Shaping a minibinder for a PCRF domain-containing protein

How can a small protein hold on to a helical surface where charged and polar groups lie beside aromatic and aliphatic ones? Covering the oily groups is favorable, but taking water from their polar neighbors has a cost. A PCRF domain-containing protein from Chloroflexota poses this problem to our 80-residue minibinder.

The target sequence, possibly one domain of the protein: MDALKQEVRQAWEERVIEAQTKIWETIEPELARWQYEQMNAQRLLSKAQDQAGRETWQTQVDVYQMLVIEAENDLEKEQEELALCEAMIAEIDADLAASD

The starting binder: DDEAVRLAGEFIEEQGQRAYEEYQADPRISDRELRRMLFKVLVEAWMIVKERGGSAEELARVDRIFFRVYRRVMERAAGR

Folding the sequences together gives this model.
């Protein structure tokens, strides 16, 4: 019984690590990169002196905005997964403690 | 310059085709994910031109190449 509960706990812990890794090593760095590049594009847009320049920089602002929105959605999804996994581990730990 | 735009255009064609092939091979890749893959290709194509001192005019040429490829890929995906 407790050995099976420890196996299930281990699976949830692996999911915590996977979610944390995705957040820290992929999602947050991509979000920061897209936000930075969008700020650069907005600066260039504000300084554009002709229609071709304005169209070019507006395209970049729009593309980075889309990438920012998608990265923010990914972050929210992974944060919810992390919270779920942590809640499940806490429940298992409480159950194991009660059985001792 | 014309060389930077040519290299960026070749990159777009190659990576656009690769993205479409991945999409066809994996039914879990949604149209939304395919679009995101393609726009990341555009960002990298911009970096090719910017690393070579690219002008707004050169970047606009890259954009036109990209949106032609983008329309073609997304139209093929819609026929799936």
């Amino acid at each position: 019984m407790d050995a099976l509960k420890q196996e299930v706990r281990q699976a949830w812990e692996e999911r915590v690590i996977e979610a944390q890794t995705k957040i820290w090593e992929t999602i947050e760095p991509e979000l920061a990169r897209w936000q930075y590049e969008q700020m650069n594009a907005q600066r260039l847009l504000s300084k554009a002196q002709d229609q071709a320049g304005r169209e070019t920089w507006q395209t970049q602002v729009d593309v980075y905005q889309m990438l920012v929105i998608e990265a923010e959605n990914d972050l929210e999804k992974e944060q919810e997964e992390l919270a779920l996994c942590e809640a499940m581990i806490a429940e298992i730990d409480a159950d194991l403690a009660a059985s001792d | 310059d014309d060389e930077a735009v040519r290299l960026a255009g070749e990159f777009i064609e190659e990576q656009g085709q690769r993205a479409y092939e991945e999409y066809q091979a994996d039914p879990r890749i949604s149209d939304r994910e395919l679009r995101r893959m393609l726009f990341k290709v555009l960002v990298e194509a911009w970096m090719i031109v910017k690393e070579r001192g690219g002008s707004a005019e050169e970047l606009a040429r890259v954009d036109r190449i990209f949106f032609r490829v983008y329309r073609r890929v997304m139209e093929r995906a819609a026929g799936r």

Every structure and outcome here is computed, and none has been confirmed by experiment. The binder meets the target through its second and third helices. Each trial makes mutations in the best binder so far, called the reference, and is judged against it.

Problem: Binder Leu59 rests against target Thr56 and Trp57, while binder Leu42 and Ala60 graze target Val63 and Thr56, respectively. Is a variant with L42K, L59I and A60P worse at binding than the reference?

Solution: Yes, it is predicted to be far worse, and no reliable bound arrangement emerges. Proline may disrupt the third helix and lysine may upset hydrophobic packing, but the mutations cannot be judged separately.

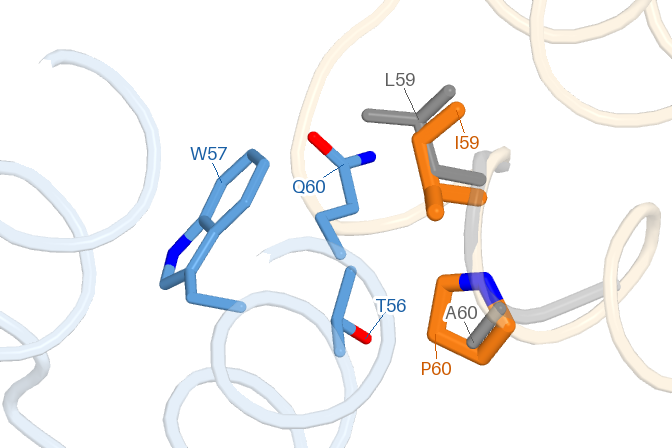
L59I and A60P on the reference pose near target Thr56, Trp57 and Gln60, with old side chains gray, new ones orange and target residues blue. Each close-up shows one of several predicted models, with close polar atoms joined by dashes; the description keeps to bonds found in a majority of the models.

Problem: Phe39, in the binder's second helix, lies against target Val63 and Met66. Would F39Q tighten or loosen the grip on the target?

Solution: Loosen it greatly, by prediction, leaving the binder's placement uncertain. A polar amide is probably a poor cover for this oily patch.

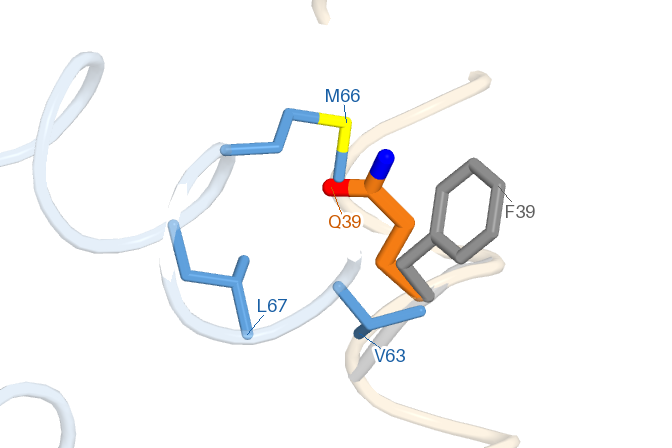
F39Q on the reference pose beside target Val63, Met66 and Leu67.

Problem: Phe67, in the binder's third helix, only brushes target Thr59. How would you characterize the impact of F67L on the bound state?

Solution: The modelled bound state is strongly destabilized. So faint a contact does not explain this, though the ring may help support the binder's own helices.

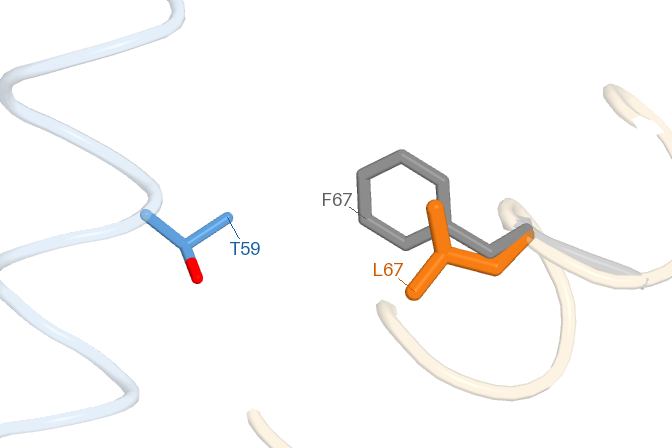
F67L on the reference pose near target Thr59.

Problem: Binder Arg32 and Arg36, in the second helix, form salt bridges with target Glu70 and Asp74, respectively, and binder Leu59 meets target Thr56 and Trp57. After R32Q, R36E and L59F, does the binder attach better?

Solution: No, it is expected to attach far less well. Removing positive charges and adding a negative one beside target carboxylates plausibly turns attraction into repulsion, although the bulky phenylalanine may share the blame.

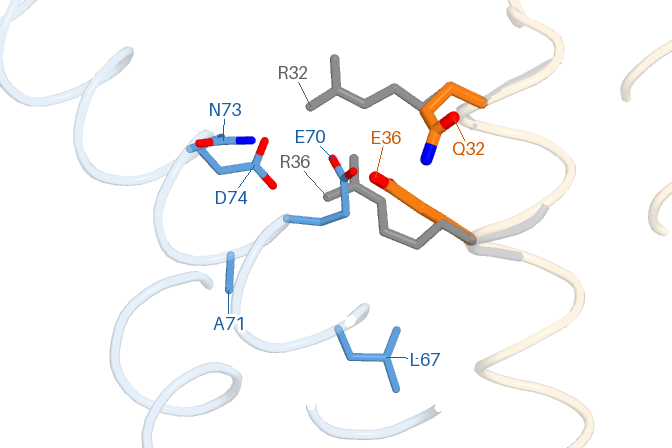
R36E and R32Q on the reference pose near target Glu70 and Asp74.

Problem: Glu13, in the binder's first helix, has no lasting contact with the target. Tell me whether E13L affects binding.

Solution: It seems to: predicted binding improves, and E13L joins the reference. The leucine makes no lasting contact either, so the interface offers no explanation. Perhaps it steadies the binder's fold.

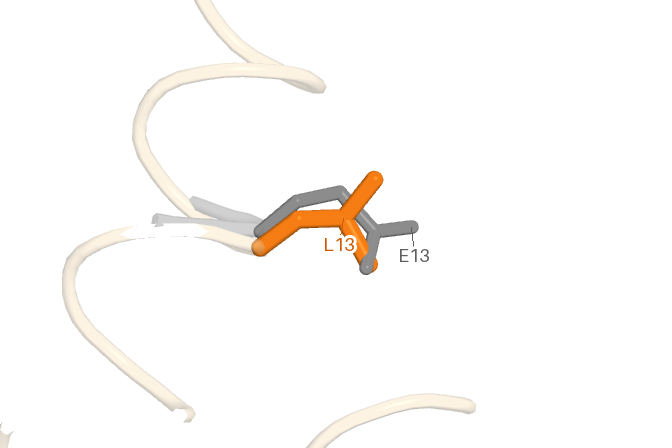
E13L, with no target residue near enough to draw.

Problem: Binder Leu59, in the third helix, sits against target Thr56 and Trp57. Is the L59K variant worse at binding than the reference?

Solution: Yes, far worse in the prediction, with no dependable docking. The likely cost is pressing a charged group against a surface that leucine covers with hydrocarbon alone.

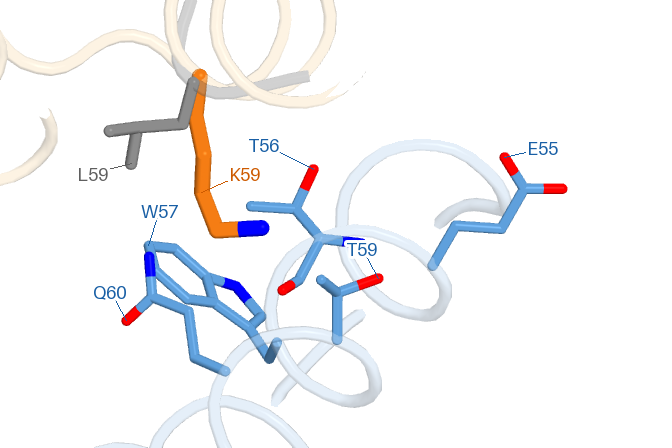
L59K on the reference pose near target Thr56, Trp57 and Gln60.

Problem: Along the binder's second helix, Arg32 pairs with target Glu70, Leu42 skims target Val63, and Lys50 hydrogen-bonds to target Gln60. Would R32E, L42T and K50N tighten or loosen the grip?

Solution: The computed grip loosens sharply. Glutamate facing glutamate suggests repulsion, but threonine could also weaken the helix, and asparagine may be too short to keep the hydrogen bond.

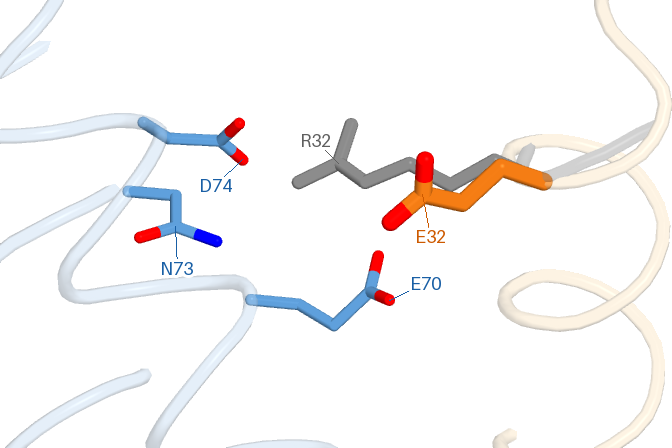
R32E on the reference pose near target Glu70, Asn73 and Asp74.

Problem: Binder Arg32 bridges to target Glu70, the backbone of binder Ala56 hydrogen-bonds to target Thr56, and binder Phe67 just reaches target Thr59. What do R32E, A56E and F67R do to the bound state?

Solution: It is greatly destabilized in the model. A charge is reversed and nonpolar side chains become charged, and any of these changes could be responsible.

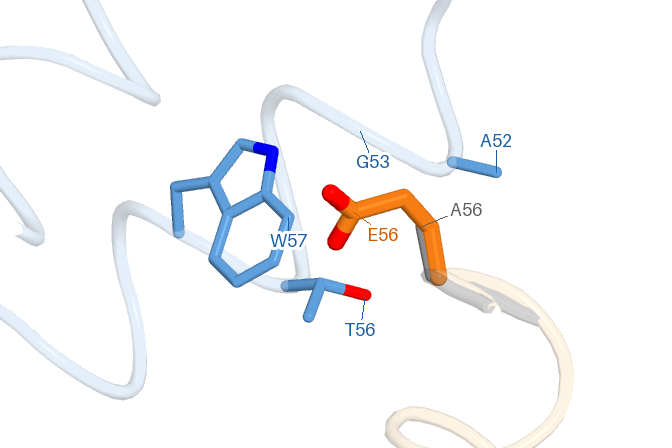
A56E on the reference pose near target Gly53, Thr56 and Trp57.

Problem: In the present reference, binder Arg36 pairs with target Glu30 and Asp74. Binder Leu59 covers target Thr56 and Trp57, and binder Asp63 grazes target Thr59. After R36W, L59H and D63Y, does the binder attach better?

Solution: No, predicted attachment is much poorer. Tryptophan cannot replace arginine's salt bridges, and histidine is more polar than leucine. Both are reasonable suspects, and the tyrosine cannot be cleared either.

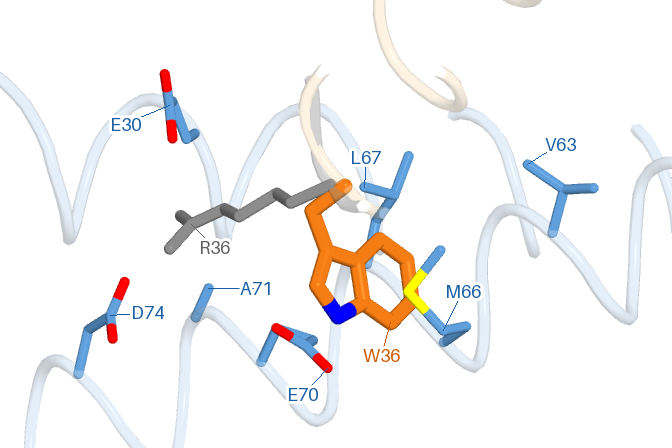
R36W on the reference pose near target Glu30, Glu70 and Asp74.

Problem: Consider binder Leu59 again, against target Thr56 and Trp57. Tell me whether L59E affects binding.

Solution: It seems to: computed binding weakens greatly. Since either sign of charge fares badly here, the hydrophobic character of leucine is probably what counts.

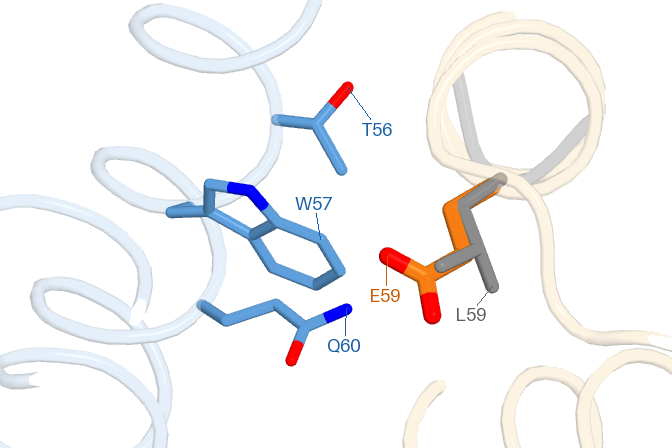
L59E on the reference pose beside target Thr56, Trp57 and Gln60.

Problem: Lys40, in the binder's second helix, forms a salt bridge with target Glu30 and leans on target Trp34. Is the K40Y variant worse at binding than the reference?

Solution: Yes, it is predicted to be much worse. Tyrosine could in principle lie against tryptophan, but that apparently does not make up for the lost charge pair.

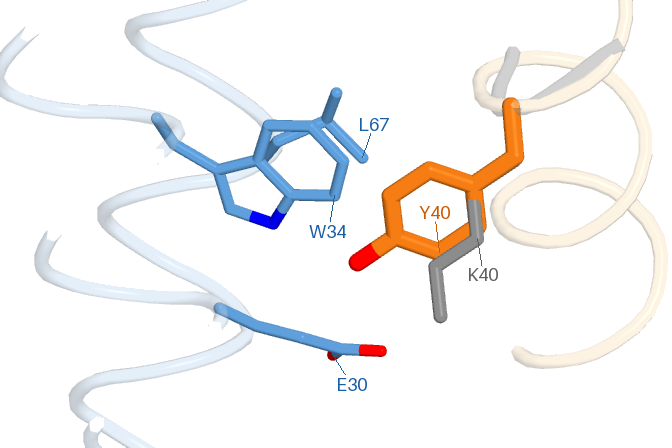
K40Y on the reference pose near target Glu30, Trp34 and Leu67.

Problem: Take the same binder Lys40, beside target Glu30 and Trp34. Would K40S tighten or loosen the grip?

Solution: Loosen it severely, the model says. A small side chain fails as a large one does, which points to the loss of lysine's long, positively charged arm more than to crowding.

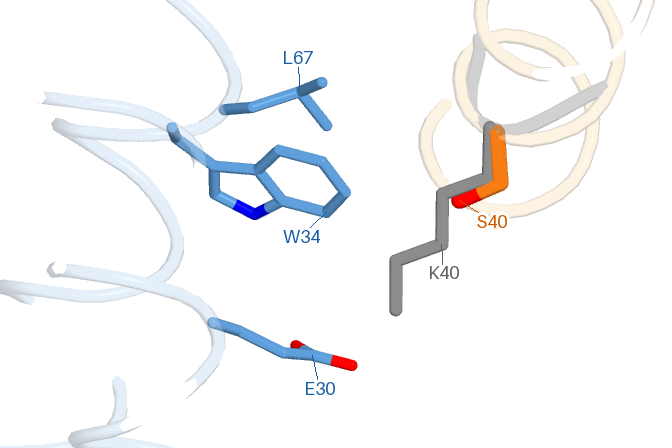
K40S on the reference pose near target Glu30, Trp34 and Leu67.

Problem: Binder Arg32 lies along target Glu70 and forms a salt bridge with it. How would you characterize the impact of R32K on the bound state?

Solution: The predicted bound state is strongly destabilized, with no trustworthy placement of the binder. Lysine keeps the charge, so arginine's reach and its flat, hydrogen-bonding guanidinium group may be what matters.

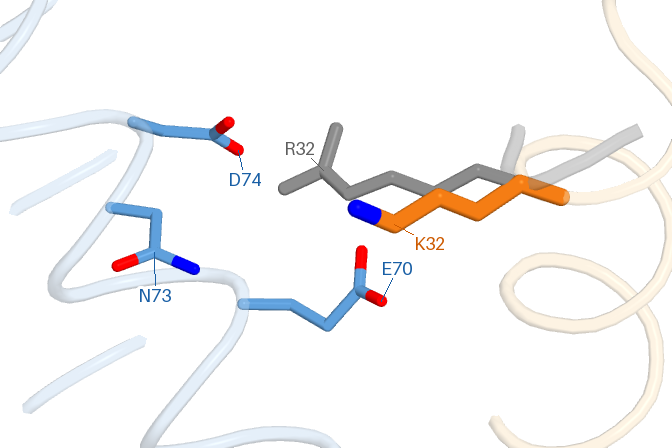
R32K near target Glu70, Asn73 and Asp74.

Problem: Binder Trp46, in the second helix, spreads over target Gln60, Val63 and Tyr64. Binder Arg36 pairs with target Glu30 and Asp74, and binder Leu59 meets target Thr56 and Trp57. After R36K, W46A and L59Q, does the binder attach better?

Solution: No, it is expected to attach far less well. Removing the indole likely leaves a broad gap, though the shorter cation and the polar glutamine could also contribute.

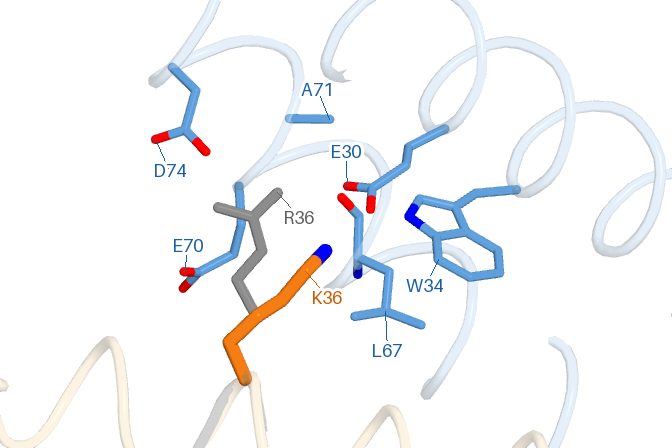
R36K on the reference pose near target Glu30, Glu70 and Asp74.

Problem: Met47, in the binder's second helix, makes only glancing contact with target Glu37 and Tyr64. Tell me whether M47D affects binding.

Solution: It seems to: modelled binding improves, and M47D is carried forward. The aspartate forms a salt bridge with target Arg33, while binder Trp46 and Phe67 settle against target Thr59. Trading a loosely engaged side chain for a charge pair probably helps seat the binder.

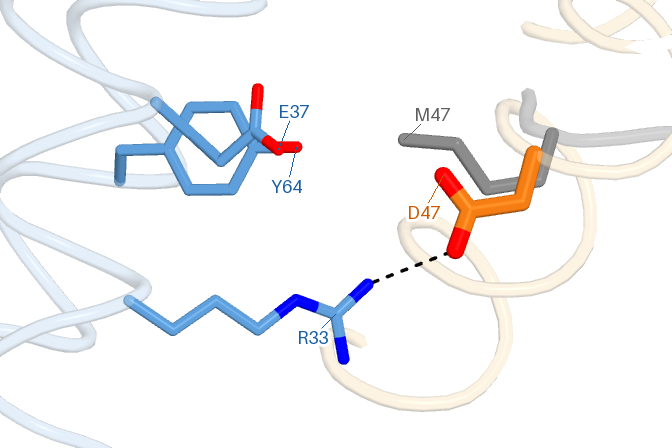
M47D beside target Arg33, Glu37 and Tyr64.

Problem: Gln15, in the binder's first helix, has no persistent partner on the target. Is the Q15K variant worse at binding than the reference?

Solution: No, they are predicted to be comparable, and the reference stays. Lysine finds no target partner either, so this swap between long polar side chains probably goes unnoticed at the interface.

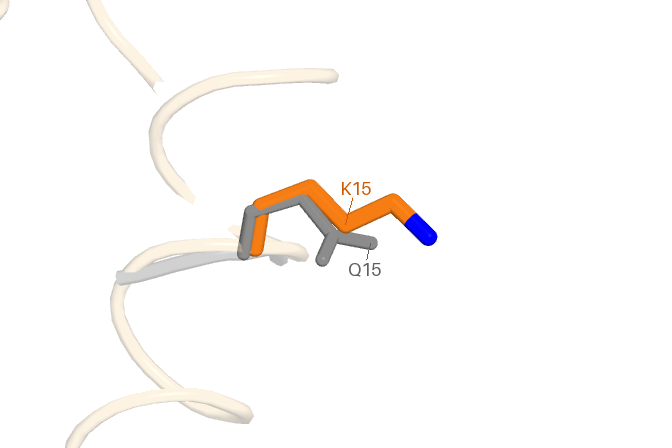
Q15K, with no target residue near enough to draw.

Problem: Binder Ala56, in the third helix, touches target Thr56 and Trp57, with a backbone hydrogen bond to the threonine. Binder Glu44 and Glu58 have no regular target contact in this reference. Would E44A, A56V and E58A tighten or loosen the grip?

Solution: Tighten it, by prediction, and all three enter the reference. Binder Val56 nestles against the same target residues, although the hydrogen bond is no longer seen, and neither new alanine engages the target. Valine may fill the space better, or the alanines may favor the helices and trim negative charge. The trial cannot divide the credit.

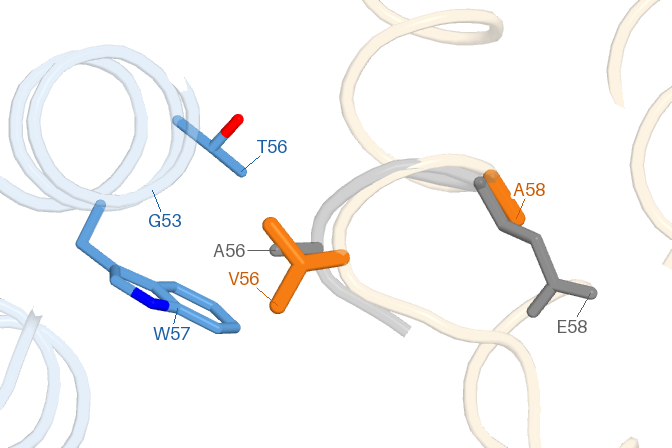
A56V and E58A with target Gly53, Thr56 and Trp57.

Problem: Binder Arg32 pairs with target Glu70, binder Phe39 covers target Val63 and Met66, and binder Val56 meets target Thr56 and Trp57. What do R32Y, F39M and V56I do to the bound state?

Solution: The computed bound state is destabilized, so the reference stays. Tyrosine still lies against target Glu70 but forms no salt bridge. Methionine keeps phenylalanine's partners and adds target Leu67, isoleucine keeps valine's, and binder Leu59 gains contact with target Thr56. The lost salt bridge may outweigh the added packing, though it is not tested alone here.

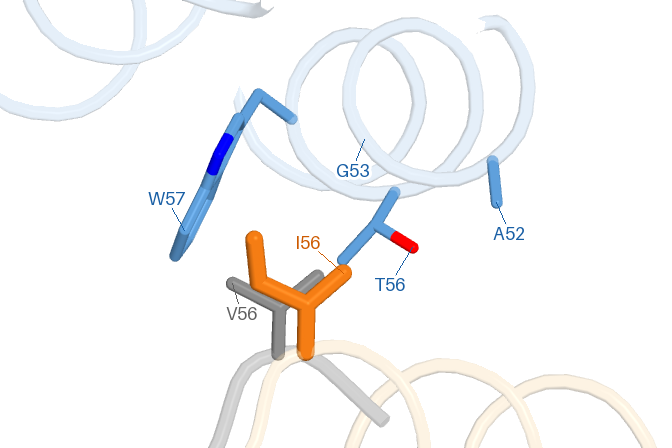
V56I near target Gly53, Thr56 and Trp57.

The best design overall carries E13L, E44A, M47D, A56V and E58A, and is predicted to bind far better than the start, with a confidently modelled interface.

Its sequence: DDEAVRLAGEFILEQGQRAYEEYQADPRISDRELRRMLFKVLVAAWDIVKERGGSVEALARVDRIFFRVYRRVMERAAGR

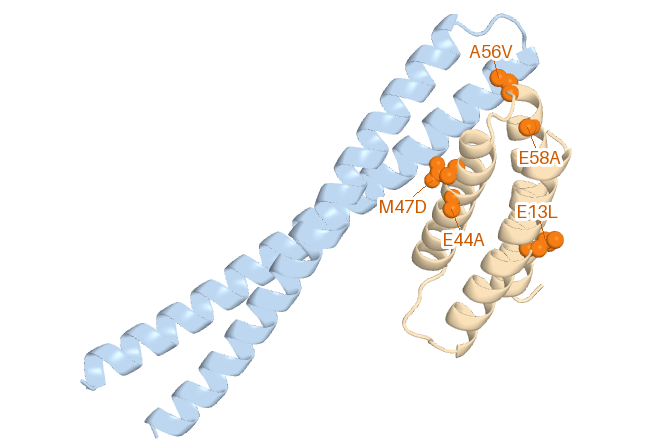
The whole final complex, with the target pale blue, the binder pale orange and side chains that differ from the start as orange spheres.

What, then, does this target want? The predictions favor a hydrophobic center flanked by matched charges. On the binder's second helix, Phe39 covers target Val63 and Met66, Val43 meets target Trp34 and Tyr64, and Trp46 spans target Thr59, Gln60, Val63 and Tyr64. Around them, binder Arg32, Arg36 and Lys40 answer target Glu70, Asp74 and Glu30, respectively, and binder Asp47 answers target Arg33. On the third helix, the predictions favor aliphatic side chains at binder positions 56 and 59, against target Trp57, and phenylalanine at 67, over target Thr59. Away from the interface, they prefer leucine to glutamate at binder position 13.

The same predictions argue against a charge at binder position 59, a polar amide at 39, leucine at 67, and giving up the lysine at 40 or the arginine at 32, even when lysine preserves that arginine's charge. Replacing binder Arg36 or Trp46, or putting proline in the third helix, also looks unfavorable, though that evidence comes only from combined mutations.